The target is the UPF0291 protein TherJR_2372 from Bacillota.

Target sequence (residues cited without a prefix): MIDRDLIDRINYLAWKKKQEGLTAEEAEEQKKLRDIYLRNIRQQVKASLDALKQAQQGQHKNKEHGHGCNCHHCKN

Starting antibody Fv (heavy chain H: and light chain L:, each numbered sequentially): VH: EVQLQQSGAELVKPGASVKISCKASGYTFTDYKMNWVKQSRGKSLEWIGYINPDNGGTNYNQRFKGKATLTVDKSSSTAYIQLNSLTSEDSAVYYCARTHEPGSGVMDYWGQGTSVTVSS VL: DIVMTQTTSSLSASLGDRVTISCRASQDIIDLLNWYQQKPDGTVKLLLYYTDLLRSGVPSRFSGSGSGTDYSLTISNLEPEDIATYYCQQIYSSPRTFGGGTKLEIK

The predicted pose of the binder on its target:
């Protein structure tokens, strides 16, 4: 989980840009941090989708084992 | 311009406490968090924690809770670390280091370090 | 805690050489890595932050690269003042952790 201080830094630079503009160093920092933040968001979205996928696969597998196997075996 | 001047070396006995100061100048003291870092003899650096001088709020590395106490005196622009119940494992150089800017985890200015030697 | 590993603890090079110091994180830290220089007298200064952003006043012969878990500091055209120990640090999560350091000596 990304450090809250980093999020505070991102918000501060956005606020400062609006109020008085950024130095060249601060503008480079802002560009880098926006890129990092976007990559972090993409990773979090991917992880959430993968976890949902595994839960659905686990749920489907449990239904199939608990429902079908015993009934079919007994009838044959 | 920005300077962090730490107090002098300490030679102390096991079980004692020590308080190290870090006097800041050349910037608005209350706008930047102050970190403390431990360096055991010739070895790696360990982040101890930081204090926000504006409100006294602290964030500690869990390993140093109970060992270290961070405080500030706004009127003298001075940060402090107190180390309690000293053992030989506490022998190290201790640095203060300012965050780069508000909300940053980057430490841009460091004090000169304070050596603490714990010996019987 | 995120473990930062600098496999090379000591490195010798000649003046004018190009050297690369490696740092590996125990998990992805999304470029949230700083480099510090500690001189023999104990003074510490920031060189690079967020992997590749050079701090104002640091010579351009210092550069950083890497992503994910693998990062490096490159020093081109070594000069006598580059005798120091170099530490990486992650700031992705608390506690902020440092590598073990790489001591650079000039032959």
């Amino acid at each position: 989980m990304i450090d809250r201080d980093l999020i505070d830094r991102i918000n501060y630079l956005a606020w400062k840009k609006k109020q008085e503009g950024l130095t060249a160093e601060e503008a480079e920092e802002q560009k880098k941090l926006r890129d990092i933040y976007l990559r972090n968001i993409r990773q979090q979205v991917k992880a959430s989708l993968d976890a949902l996928k595994q839960a659905q696969q686990g749920q489907h597998k449990n239904k199939e084992h608990g429902h079908g196997c015993n009934c079919h075996h007994c009838k044959n | 311009e920005v300077q962090l001047q730490q107090s002098g070396a300490e030679l102390v006995k096991p079980g004692a406490s020590v308080k190290i100061s870090c006097k800041a100048s050349g910037y608005t003291f209350t706008d930047y968090k102050m970190n403390w870092v431990k360096q055991s003899r010739g070895k790696s650096l360990e982040w101890i924690g930081y204090i926000n001088p504006d409100n006294g709020g602290t964030n500690y590395n869990q390993r140093f809770k109970g060992k270290a106490t961070l405080t500030v005196d706004k009127s003298s622009s001075t940060a402090y670390i107190q180390l309690n119940s000293l053992t030989s494992e506490d022998s190290a150089v201790y640095y203060c280091a300012r965050t780069h800017e508000p909300g940053s985890g980057v430490m841009d200015y460091w004090g000169q370090g304070t050596s603490v030697t714990v010996s019987s | 805690d995120i473990v930062m590993t600098q496999t090379t603890s000591s490195l010798s090079a000649s003046l004018g050489d190009r050297v690369t110091i490696s740092c590996r994180a125990s998990q992805d830290i999304i470029d949230l890595l700083n480099w510090y220089q500690q001189k023999p007298d104990g003074t510490v200064k920031l060189l690079l932050y967020y992997t590749d952003l050079l701090r104002s006043g640091v010579p351009s012969r210092f550069s950083g690269s890497g992503s994910g878990t693998d990062y490096s500091l490159t020093i081109s055209n070594l000069e006598p003042e580059d005798i120091a120990t170099y530490y990486c640090q992650q700031i992705y999560s608390s506690p902020r952790t440092f590598g073990g350091g790489t001591k650079l000596e000039i032959k």

All structures and outcomes here are computed predictions, and none comes from an experiment.

## Variant 1

What follows from changing G to L at position H:103 and Y to E at position L:50?

The variant ranks far lower than its parent, the starting sequence, and yields no reliable binding pose. L:Y50 hydrogen-bonds to E29 and rests against E29, K32 and L33, so a glutamate there might repel E29. Leucine might also crowd the space beside H:G103, which only grazes the target.

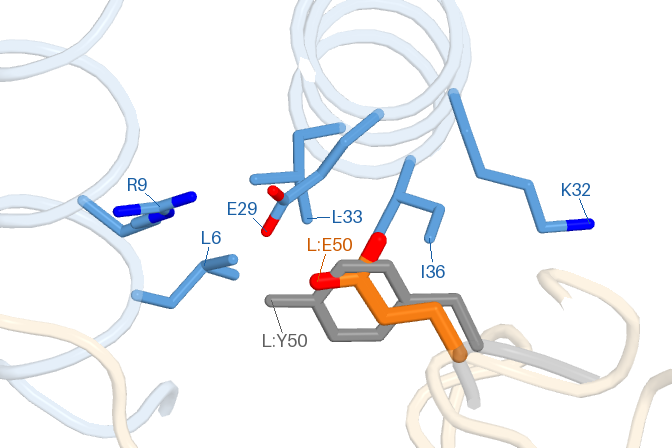
Y to E at position L:50 near E29, K32 and L33, with the old side chain gray, the new one orange and the target's residues blue. Each close-up shows one of several predicted models, with close polar atoms joined by dashes; the discussion ignores those that don't recur across predictions.

## Variant 2

How does the design fare with P to G at position H:102 and Y to W at position L:50?

It is inferior by the score, again without a dependable pose. Glycine may loosen the loop where H:P102 makes a backbone hydrogen bond to R9, while tryptophan lacks the hydroxyl that can bond to E29.

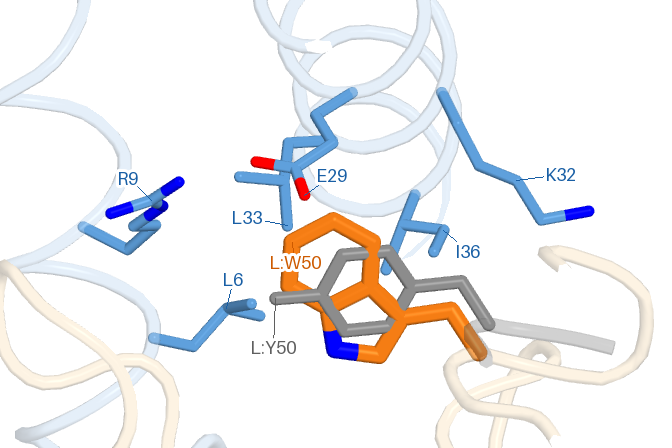
Y to W at position L:50, shown with E29, K32 and L33.

## Variant 3

What about P to R at position H:102 with Y to F at position L:92?

This pair ranks higher and becomes the parent sequence. H:R102 retains the backbone bond to R9 and adds packing against Y12. L:F92 gives up a hydrogen bond to the M1 backbone but still covers M1 and I2 and bonds to D3, backbone to backbone. H:H100 also gains contact with Y12, and H:S104 with L6. The broader heavy-chain contact may explain the gain, though neither substitution is tested alone.

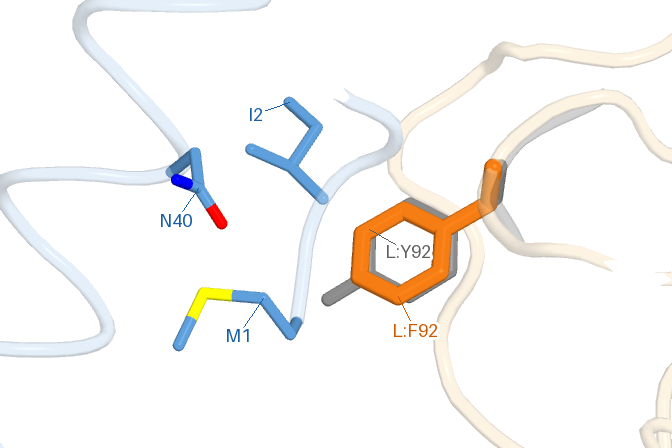
Y to F at position L:92 beside M1 and I2.

## Variant 4

Where do H to E at position H:100 and M to L at position H:107 leave the design?

It is superior by the score, and both substitutions join the parent sequence. H:H100 hydrogen-bonded to R9 and touched Y12, whereas H:E100 forms a salt bridge with R9. H:Y50 also gains packing against D5. The charge pairing is a plausible cause, but H:107, which has no lasting target contact in either form, could help indirectly.

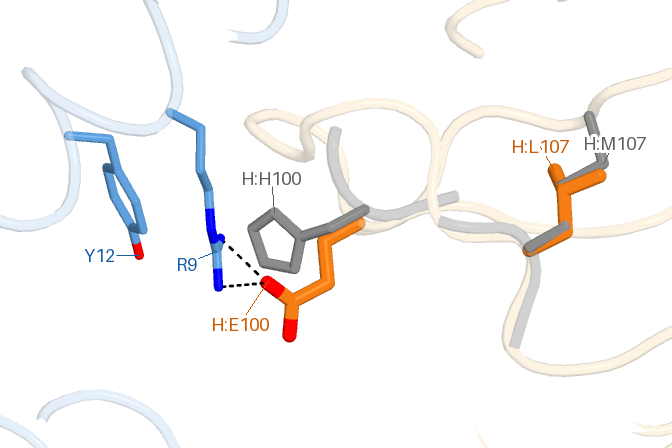
H to E at position H:100 and M to L at position H:107, with R9 and Y12.

## Variant 5

What happens with G to V at position H:103 and L to G at position L:32?

The design ranks far lower, and no trustworthy pose emerges. Glycine removes the side chain with which L:L32 meets the hydrophobic patch of I2, L6 and I36. Branched valine may also fit poorly where H:G103 skims D5 and R9.

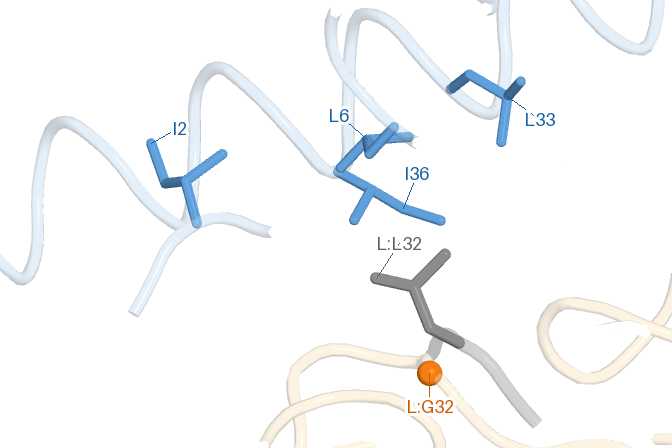
L to G at position L:32, facing I2, L6, L33 and I36.

## Variant 6

What is the effect of D to G at position L:31 and F to G at position L:92?

The result is inferior by the score. L:G31 loses salt bridges to K32 and R39 and only brushes I36. L:G92 keeps its backbone bond to D3 but no longer covers M1 and I2. L:I30 picks up I2, while L:D28 loses Q43. Both lost side chains probably matter.

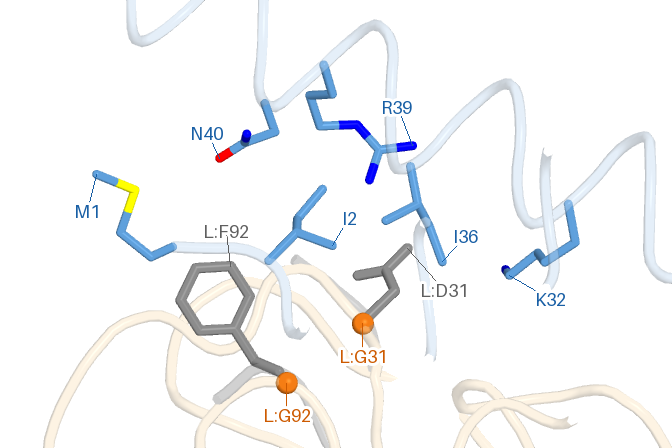
D to G at position L:31 and F to G at position L:92, with M1, I2, K32, I36 and R39.

## Variant 7

How do L to I at position L:53 and S to K at position L:56 compare with the parent sequence?

They rank about level with it and are not adopted. L:I53 lies against E28 and K32 just as leucine did. L:K56 reaches E25, which serine hardly met, but forms no salt bridge, so the added contact may be worth little.

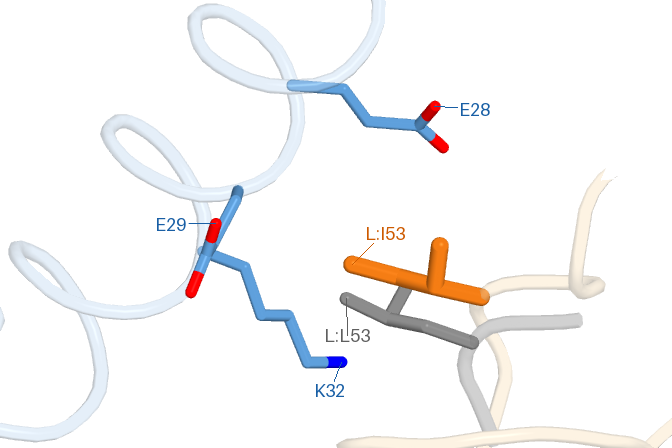
L to I at position L:53 near E28, E29 and K32.

## Variant 8

What comes of Y to L at position H:50 and L to E at position L:32?

This variant is far inferior by the score. H:L50 loses the tyrosine's hydrogen bond and packing with D5. L:E32 keeps I36 and bonds to N40 but leaves I2 and L6, as might be expected of a charge beside hydrophobic residues. L:Y50 also loses E29, and a few new contacts nearby apparently do not compensate.

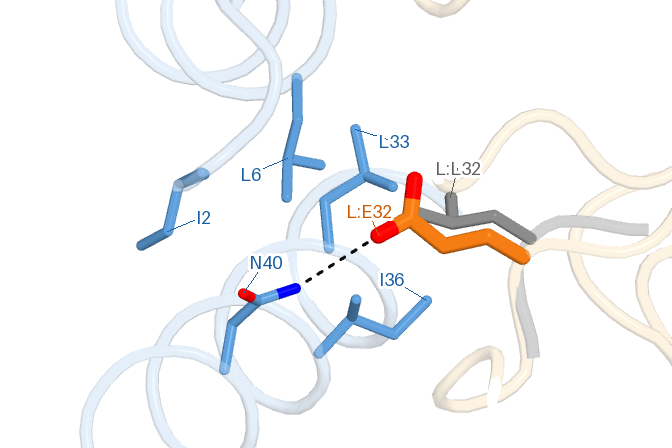
L to E at position L:32, with I2, L6, I36 and N40.

## Variant 9

How does the ranking respond to N to E at position H:59 and G to R at position H:103?

It ranks the variant far lower. H:R103 forms a salt bridge with E29 but presses against the like-charged R9. H:E59 loses a faint contact with D5, H:Y50 lets go of D5, and H:S104 shifts from L6 to D5. Every larger residue tried at H:103 accompanies a steep fall, suggesting limited room, although each comes with another substitution.

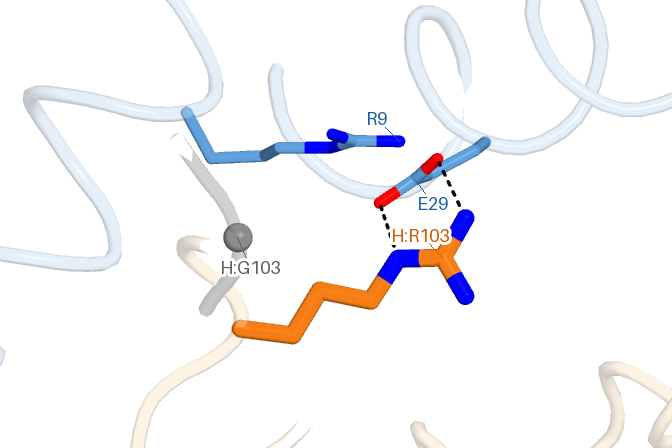
G to R at position H:103, with R9 and E29.

## Variant 10

What if E changes to Y at position H:100 and D to Y at position L:28?

The design is far inferior by the score. H:Y100 leans on R9 without the salt bridge, and L:Y28 loses the hydrogen bond to Q43. A new backbone bond from H:E101 to R9 seems a poor exchange for these two polar contacts.

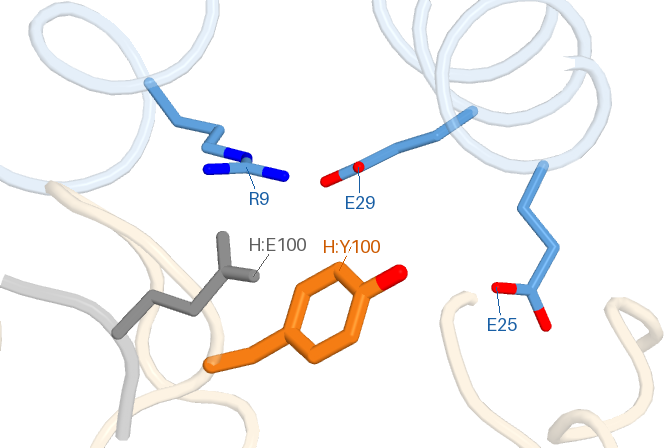
E to Y at position H:100 near R9, E25 and E29.

## Variant 11

Where does L to M at position L:32 with F to L at position L:92 rank?

It ranks far lower, although both positions stay hydrophobic. L:M32 holds L6 and I36 but misses I2. L:L92 holds I2 and the D3 backbone bond but misses M1. The target's N-terminus may therefore require a particular shape as well as nonpolar character.

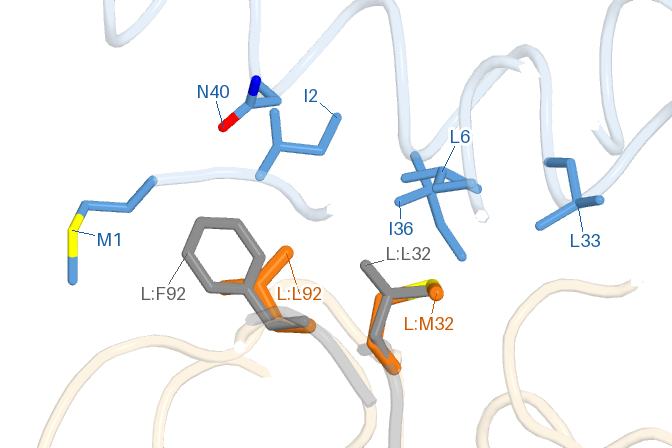
L to M at position L:32 and F to L at position L:92, with M1, I2, L6 and I36.

## Variant 12

What do L to F at position L:32 and R to F at position L:96 do?

Together they are far inferior by the score. L:F32 keeps the leucine's contacts and adds L33. L:F96 merely rests on D3, where arginine formed salt bridges with both D3 and D5. Leaving these acids without that partner is a likely cost, though the larger ring at L:32 may also strain the fit.

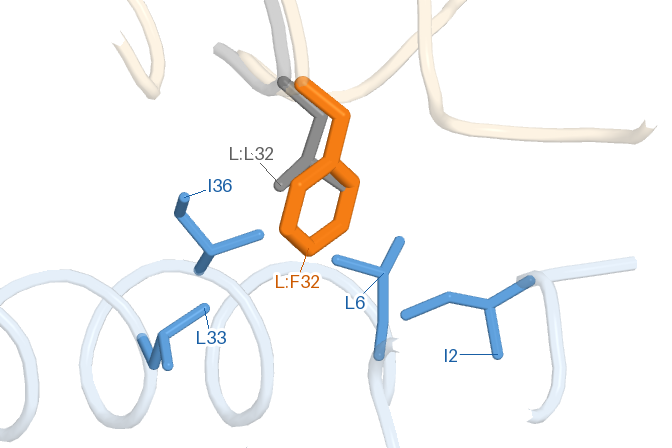
L to F at position L:32 among I2, L6, L33 and I36.

## Variant 13

How about D to N at position L:28 and D to Y at position L:52?

The variant ranks lower. L:N28 preserves the hydrogen bond to Q43, whereas L:Y52 trades a salt bridge with K32 for packing alone. That points toward the lost charge pair, although both substitutions remove a negative charge.

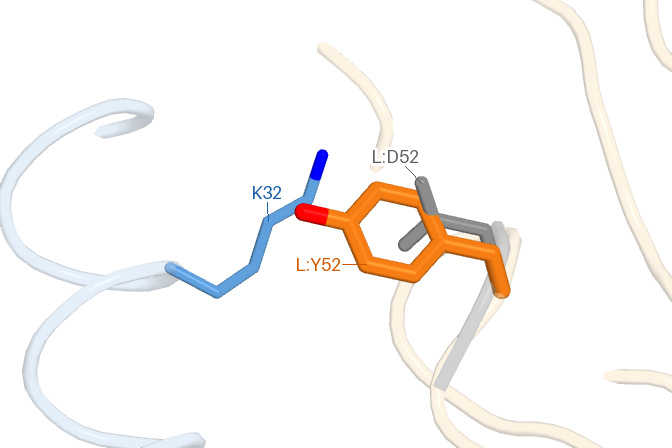
D to Y at position L:52 beside K32.

## Variant 14

What results from Y to W at position H:50 and R to V at position H:102?

The design is inferior by the score. H:V102 keeps Y12 and adds contact with D8 and a backbone bond to R9. H:W50, like the earlier leucine, has no stable hold on D5. The tyrosine hydroxyl may thus be worth more than the added contacts.

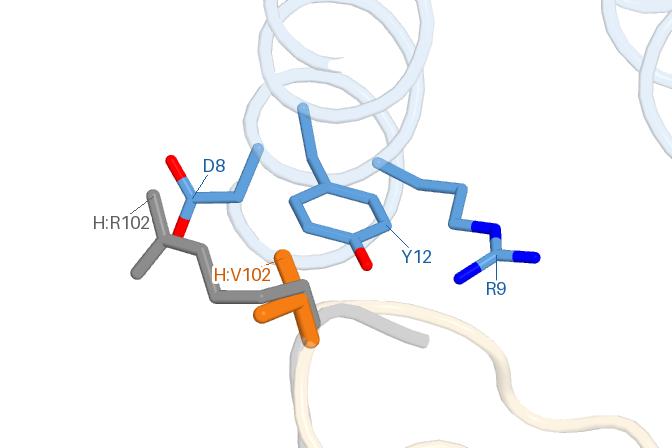
R to V at position H:102, with D8, R9 and Y12.

## Variant 15

What does E to V at position H:100 bring alongside D to Y at position L:52?

This combination ranks far lower. The salt bridges to R9 and K32 both disappear: H:V100 has no lasting contact, and L:Y52 only lies against K32. H:E101 gains contacts with R9 and Y12. Since variant 13 shares L:Y52 and falls less, losing H:E100 appears costlier than losing the charge at L:28.

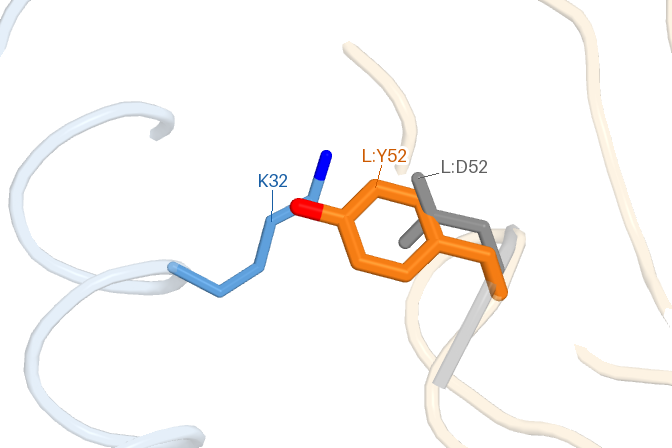
D to Y at position L:52, shown with K32.

## Variant 16

How does the design respond to N to Y at position H:59 and S to K at position L:94?

It is about even by the score, so the parent sequence stands. L:K94 forms salt bridges with D3 and D5, where serine only grazed D3. H:Y59 makes no stable contact, and H:Y50 loses its packing against D5. Perhaps the changes offset each other, or these acids are already well served by H:K33 and L:R96.

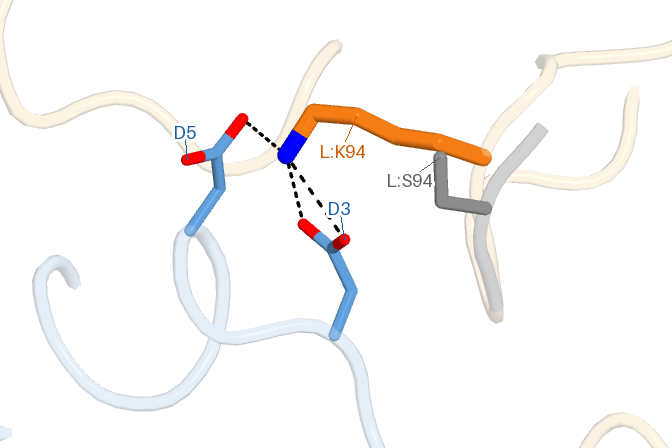
S to K at position L:94 beside D3 and D5.

## Variant 17

What follows L to F at position L:53 and F to N at position L:92?

The variant ranks lower. L:F53 adds E29 to its contacts with E28 and K32. L:N92 retains the D3 backbone bond but uncovers M1 and I2, although L:S93 now bonds to the M1 backbone. As with glycine and leucine at L:92, the missing ring may be the cost.

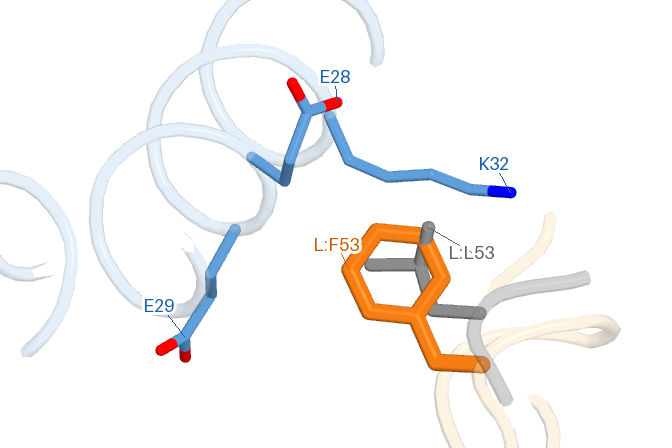
L to F at position L:53 near E28, E29 and K32.

## Variant 18

How do I to W at position L:30 and Y to V at position L:50 fare?

They are far inferior by the score. L:W30 leaves I36, keeps N40 and reaches R39 and Q43. L:V50 still touches K32 and L33, adding a backbone bond to K32, but loses E29. L:D28 loses Q43, L:D31 loses its K32 salt bridge and I36 contact, and H:E100 nears the like-charged E29. These scattered changes suggest that the binder has shifted.

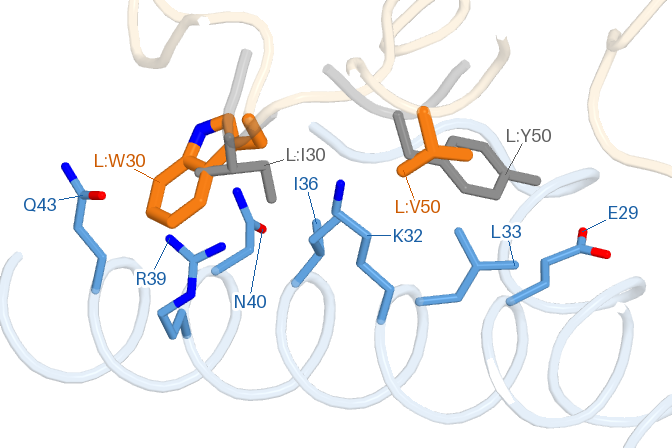
I to W at position L:30 and Y to V at position L:50, with E29, K32, L33, I36, R39, N40 and Q43.

## What the predictions favor

The best design is variant 4, carrying H:E100, H:R102, H:L107 and L:F92. It ranks far higher than the start, and its predicted interface is moderately confident.

Its sequence is: VH: EVQLQQSGAELVKPGASVKISCKASGYTFTDYKMNWVKQSRGKSLEWIGYINPDNGGTNYNQRFKGKATLTVDKSSSTAYIQLNSLTSEDSAVYYCARTEERGSGVLDYWGQGTSVTVSS VL: DIVMTQTTSSLSASLGDRVTISCRASQDIIDLLNWYQQKPDGTVKLLLYYTDLLRSGVPSRFSGSGSGTDYSLTISNLEPEDIATYYCQQIFSSPRTFGGGTKLEIK

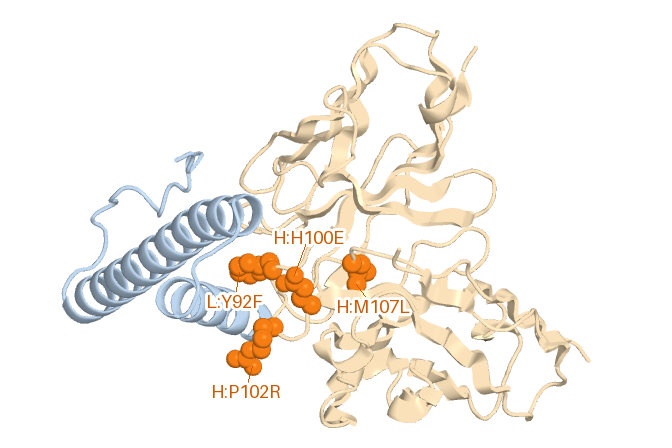
The final complex, with the target pale blue, the binder pale orange and side chains that differ from the start as orange spheres.

Because the substitutions come in pairs, each position's role is an inference. The predictions favor a fitted hydrophobic core: leucine at L:32 against I2, L6 and I36, isoleucine at L:30 against I36, and phenylalanine at L:92 over M1 and I2.

Around it they favor complementary charges: H:E100 for R9, L:D31 for K32 and R39, L:D52 for K32, L:R96 for D3 and D5, and H:K33 for D5. Tyrosines at H:50 and L:50 supply hydrogen bonds to D5 and E29, L:D28 bonds to Q43, and H:R102 lies against Y12.

They disfavor enlarging H:G103, replacing either tyrosine, reshaping or charging the core, and trading salt bridges for packing. Extra lysines at L:56 and L:94 show no net predicted benefit in the pairs tried.